# Minibinder mutations against a DUF3320 domain-containing protein

The target is a DUF3320 domain-containing protein from Mycobacteriaceae.

Target sequence: MIGSISVLDEIHTSYNRAHVVKIVESIIDAEGPVHRDRLAKLVAGAFSLGKVSESRKRAIQQVVPAEYSRADDREFYWPNGVHPGTWRTVRTSNRGEGRPIGEISLVEIGNAMRVAAEQTGGSAVDDLKREAMNLLGMTRMGSAVTLRLDQALERALAVGVLRQQPSGIFVVGSA

Starting binder: MTEEELDEAVFQAGRREAKKWAERGDQEIPREFLKVLALILQAPRKGREAFAKVKAKAERRERERRRR

The two are predicted to dock like this:
Amino acid sequence: MIGSISVLDEIHTSYNRAHVVKIVESIIDAEGPVHRDRLAKLVAGAFSLGKVSESRKRAIQQVVPAEYSRADDREFYWPNGVHPGTWRTVRTSNRGEGRPIGEISLVEIGNAMRVAAEQTGGSAVDDLKREAMNLLGMTRMGSAVTLRLDQALERALAVGVLRQQPSGIFVVGSA
Amino acid sequence: MTEEELDEAVFQAGRREAKKWAERGDQEIPREFLKVLALILQAPRKGREAFAKVKAKAERRERERRRR
Repeated sequence: MIGSISVLDEIHTSYNRAHVVKIVESIIDAEGPVHRDRLAKLVAGAFSLGKVSESRKRAIQQVVPAEYSRADDREFYWPNGVHPGTWRTVRTSNRGEGRPIGEISLVEIGNAMRVAAEQTGGSAVDDLKREAMNLLGMTRMGSAVTLRLDQALERALAVGVLRQQPSGIFVVGSA
Repeated sequence: MTEEELDEAVFQAGRREAKKWAERGDQEIPREFLKVLALILQAPRKGREAFAKVKAKAERRERERRRR
């Protein structure tokens, strides 16, 4: 145990940084796009630290190589070769087993809405949101979930992942 | 194969295994695999032993899950 926690305490030495980076890259490869706060918690857990201070969280985040960052999705780290503008995957979850909505990229939420629109050939906004929520394993549409779904829809329309017809119906976009 | 090359190969195998488990619908790497990866880096002999145990345990759980 002693060696594990000291690696995080002295993260800026070249030896310890290299170890942390290898763990970071393993997490991003397996869970990316992954929220920056979650990544920091997972790294700390890998070195057997149960609780993570805000300063340690930031220190871990600072060693993440710049190549995993995306200007158009700043809260998430993305695997090499994977980009918000062209990624169309949805990682679905059973009901009640979904990731926290704030830890799911707006890109992925918008992709879930696209799947919903594709399945119906067009959806009204409430049906679109409900199906996206179901795909992502959410059980309740509280204010945080609703806000996040609205943000994802706004982004999806702006980048052409979804399109709104004059009728108000949402369909798969050309992007 | 040098000791360093073996240690790197085991780390990369562990990394691939962690990715497989994340893809099984949980969206999450099992915490045990992350700890093993960190252990391989810090104490390679202990890490190789731990990796074998965690991998065997994970494979047994998967067989049992398929049988219900």

Every structure and outcome here reflects how a predictive model sees the interface, and none comes from an experiment.

## Along the first and second helices

Do R15E and L37V together strengthen the binder's hold on the target? No, predicted binding is far weaker than for the starting design, which remains the running best. In the binder's first helix, R15 forms a salt bridge with target D29, while L37, in the second, grazes target I23 and S26. The candidate has no reliable pose. Glutamate plausibly repels D29, but either mutation could be responsible.

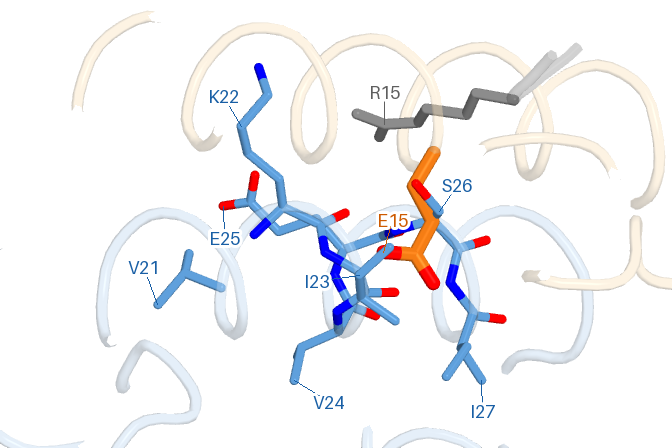
R15E near target E25 and S26, overlaid on the earlier pose, with the old side chain gray, the new one orange and target residues blue. Only one of the repeated predictions is pictured each time, with dashes for its possible hydrogen bonds; the description keeps to bonds found in a majority of the models.

A38M: keep or toss? Toss, as predicted binding worsens sharply. The binder's second-helix A38 rests against target A46 and F47. Methionine keeps these contacts and reaches target I23, but binder Q27 and E28 lose contacts elsewhere. The longer side chain may disturb how the helix sits.

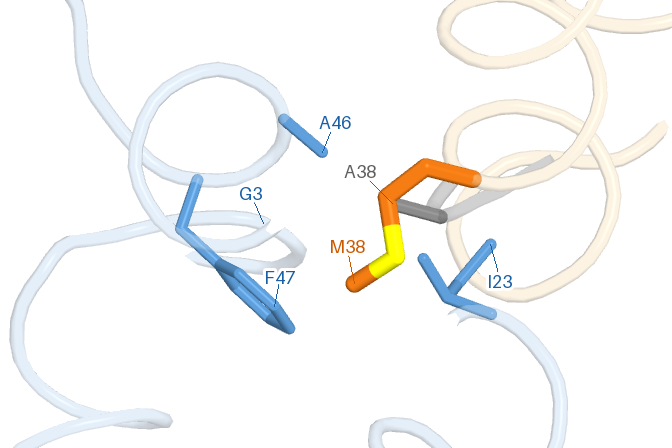
A38M with target I23, A46 and F47.

Does L37Y alone improve or worsen binding? It worsens it greatly in the prediction. Leucine only brushes target I23 and S26, yet tyrosine leaves no dependable pose. That light contact explains little, though the ring may be too bulky here.

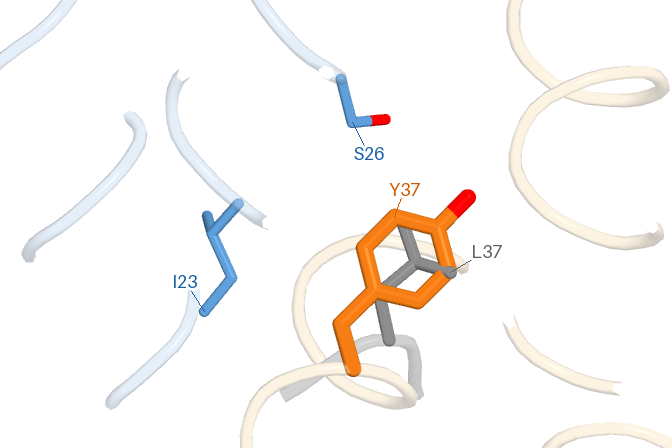
L37Y beside target I23 and S26.

Say E8F and R15D go into the binder: gain, loss or no real change? A large predicted loss. These first-helix mutations remove the charges that pair binder E8 with target K22 and binder R15 with target D29, and no convincing pose emerges. An acid at position 15 again looks unsuitable, although it again has company.

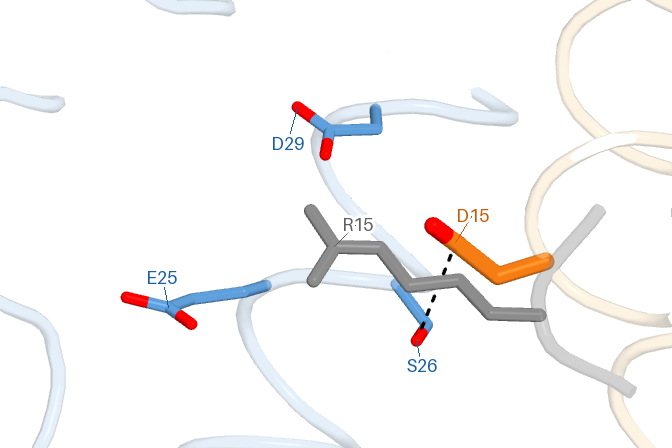
R15D with target E25, S26 and D29.

Is binding preserved, improved or reduced following K19Y and A22L? Reduced, and heavily so in the model. Binder K19 forms a salt bridge with target D29, and both K19 and its helix neighbor A22 touch target A30. The candidate cannot be placed with confidence. Lost charge and added bulk are both plausible causes.

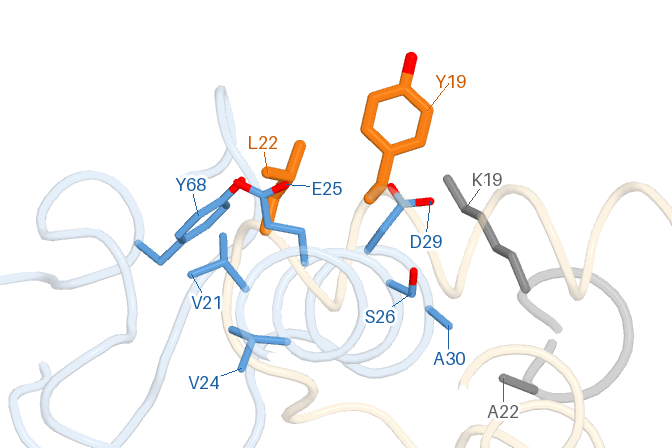
K19Y and A22L overlaid on the earlier pose, near target S26, D29 and A30.

Does Q42W tighten the binder's hold? No, predicted binding gets weaker. On the binder's second helix, Q42 touches target F47 and hydrogen-bonds to the backbone of target S4. Tryptophan spreads across target I2, V7, Y15, H19 and F47 but gives up that bond. The broader packing apparently does not compensate.

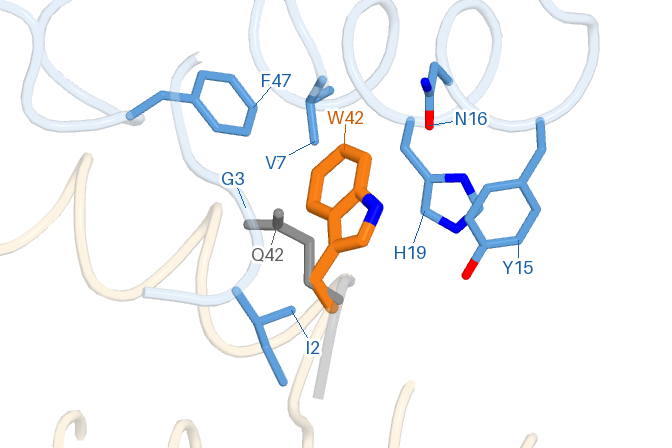
Q42W among target I2, V7, Y15, H19 and F47.

Is A22L worth keeping by itself? No, modelled binding drops steeply. Leucine still touches target A30, as alanine does, but binder K19 loses its contact there. This suggests crowding, and shows that A22L needs no help from K19Y to lower the prediction.

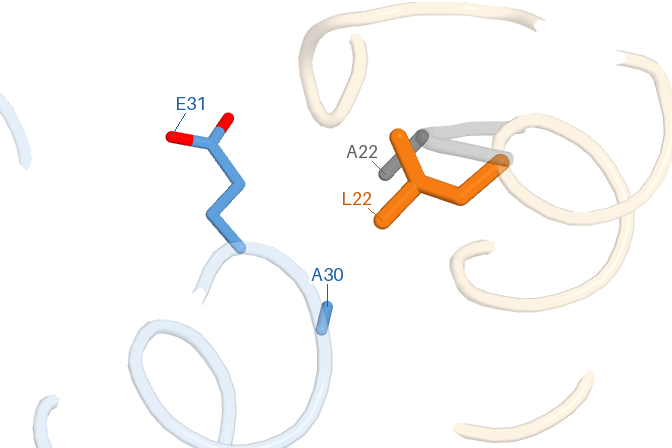
A22L next to target A30 and E31.

Is F11S for better or worse? Much worse, by prediction. The binder's first-helix F11 lies against target K22 and I23, whereas serine reaches only K22. Binder R15 gains a salt bridge with target E25, but binder K19 loses its bridge to target D29. The ring may help position the whole helix.

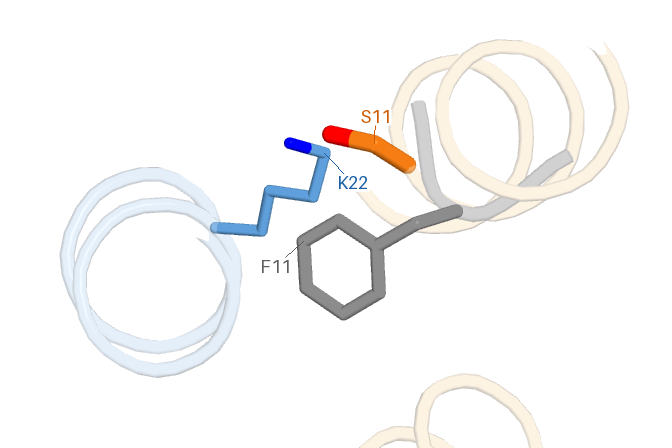
F11S near target K22, with the old binder overlaid on the new pose.

Suppose the binder carries K19P: gain or loss? The model gives a large loss. Lysine's packing and salt bridge at target D29 give way to an uncertain pose. Proline removes the positive charge and lacks the backbone hydrogen a helix needs, so it may harm both the contact and the fold.

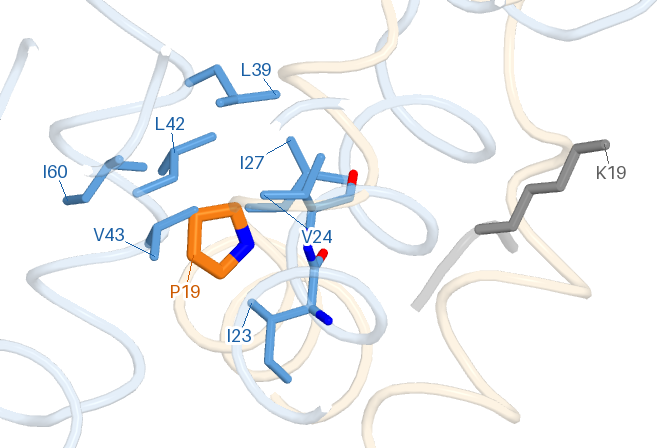
K19P overlaid on the earlier pose, with target I23, V24, I27 and L42.

How does binding fare after R15K and L41S? It is predicted to be reduced. Lysine keeps the salt bridge to target D29 but loses contact with E25. The binder's second-helix L41 packs against target H19, K22 and I23, while serine retains only H19, adding a backbone hydrogen bond. Lost hydrophobic packing is a reasonable suspect, but the mutations are not tested separately.

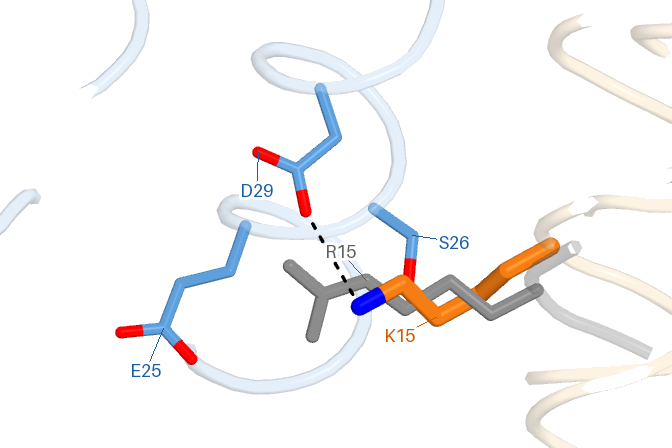
R15K with target E25, S26 and D29.

Does F11M give a stronger hold? No, computed binding is far weaker. Methionine is hydrophobic, like the phenylalanine that covers target K22 and I23, yet no trustworthy pose results. Taken with F11S, this suggests that the ring's size and rigid shape matter.

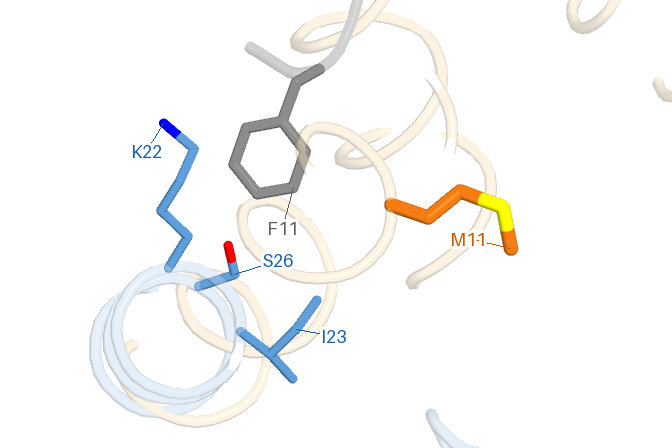
F11M overlaid on the earlier pose, beside target K22, I23 and S26.

A38S: hold on to it or drop it? Drop it, since predicted binding falls a long way. Serine hydrogen-bonds to the backbone of target A46 but loses alanine's contact with F47. The pose shifts, and binder R15 loses its salt bridge to target D29. With methionine also faring poorly, this site seems to need something both small and nonpolar.

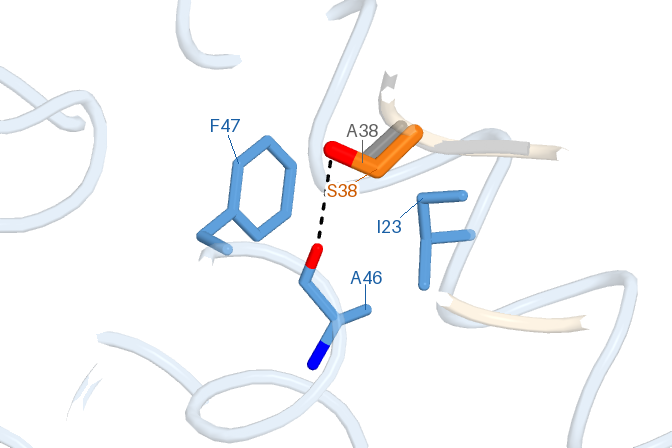
A38S near target I23, A46 and F47.

## Behind the contact surface

Do I40L and K53E improve or worsen binding? They improve predicted binding greatly, and this candidate becomes the running best. Neither position, in the binder's second and third helices respectively, steadily touches the target before or after. Elsewhere, binder R15 gains a hydrogen bond to target S26, binder Q27 trades its contacts with target R91 and T92 for a hydrogen bond to R38, and binder K35 reaches target G45. An indirect effect on the binder's shape is possible, but the contacts do not establish a cause or which mutation matters.

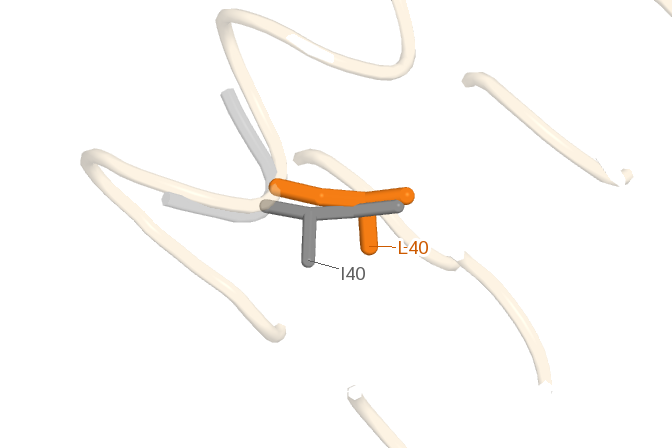
I40L, with no target residue close enough to be drawn.

## The second helix and its surroundings

Say A18E and L41V are added to the running best: gain or loss? A large loss is predicted. Binder A18 just skims target A30, while binder L41 packs against target H19, K22 and I23. The candidate finds no clear pose. Glutamate may sit too close to acidic target D29, or valine may be too short, and the result cannot distinguish these.

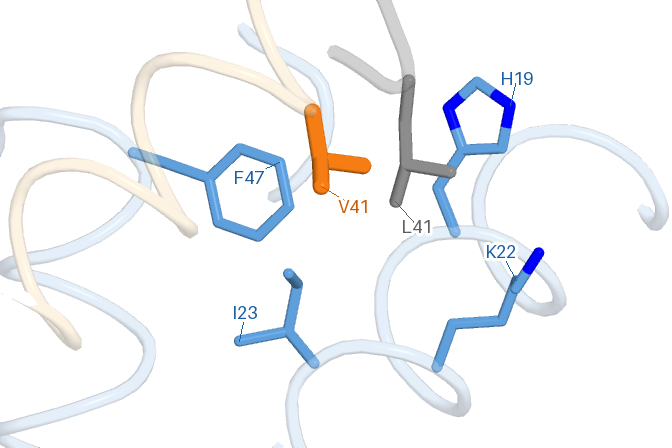
L41V overlaid on the earlier pose, with target H19, K22, I23 and F47.

Is binding preserved, improved or reduced with K35M and L41Y? Sharply reduced, according to the prediction. At binder position 35, methionine keeps lysine's contact with target A46 but loses G45. At 41, tyrosine keeps leucine's contacts with target H19 and K22 but loses I23, as does binder A38. The hydrogen bond from binder Q27 to target R38 also goes. The helix may sit less snugly, through either mutation.

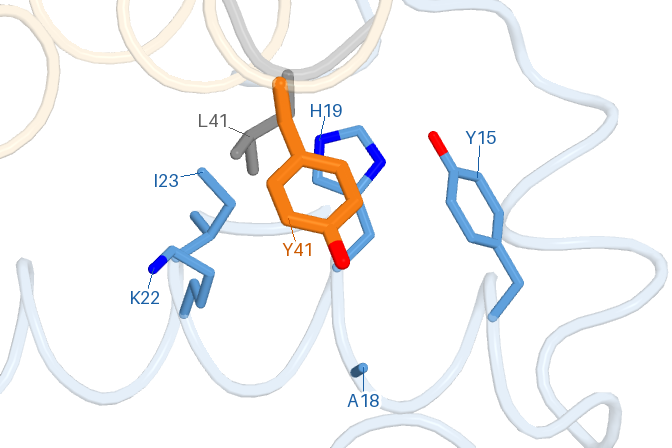
L41Y among target Y15, H19, K22 and I23.

Does P30Y strengthen the binder's hold? Yes, predicted binding improves, and the mutation is carried forward. The binder's P30, early in the second helix, makes no steady contact. Tyrosine packs against target A30, E31 and L42 and hydrogen-bonds to E31. A ring with a polar tip seems well suited to this mixed hydrophobic and acidic patch.

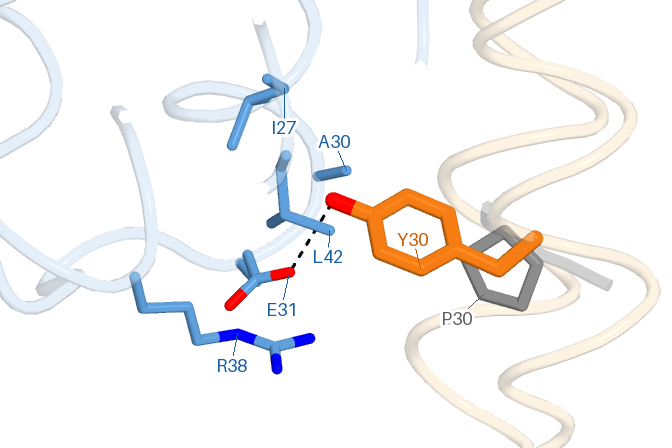
P30Y with target I27, A30, E31, R38 and L42.

## The whole interface

Which design comes out best overall? The one carrying P30Y, I40L and K53E, which has a confidently modelled interface and is predicted to bind far better than the start.

Final binder: MTEEELDEAVFQAGRREAKKWAERGDQEIYREFLKVLALLLQAPRKGREAFAEVKAKAERRERERRRR

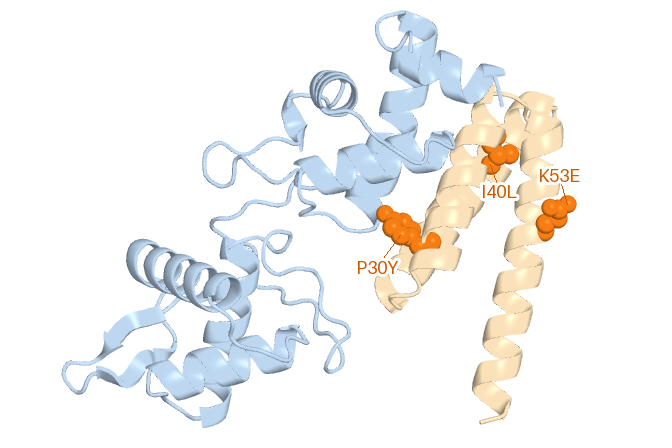
The final complex, with the target pale blue, the binder pale orange and the side chains that differ from the start as orange spheres.

What does this target want from a binder? The predictions favor positive side chains at binder positions 15 and 19, facing target D29, beside a hydrophobic strip. In that strip, binder L34 meets target I27 and L42, a small nonpolar A38 fits against target I23, A46 and F47, and L41 covers target H19, K22 and I23. Around it, they favor binder Y30 at target E31, Q27 at target R38, K35 at target G45 and A46, and glutamine over tryptophan at 42. Support for R15, K35 and L41 comes from their contacts and from paired mutations only.

The predictions also favor keeping I40L and K53E together, and retaining binder F11, although it makes no steady contact in the final model. They argue against extra bulk at binder positions 22, 37 and 38, serine at 38, proline at 19 and, less certainly, acids facing target D29.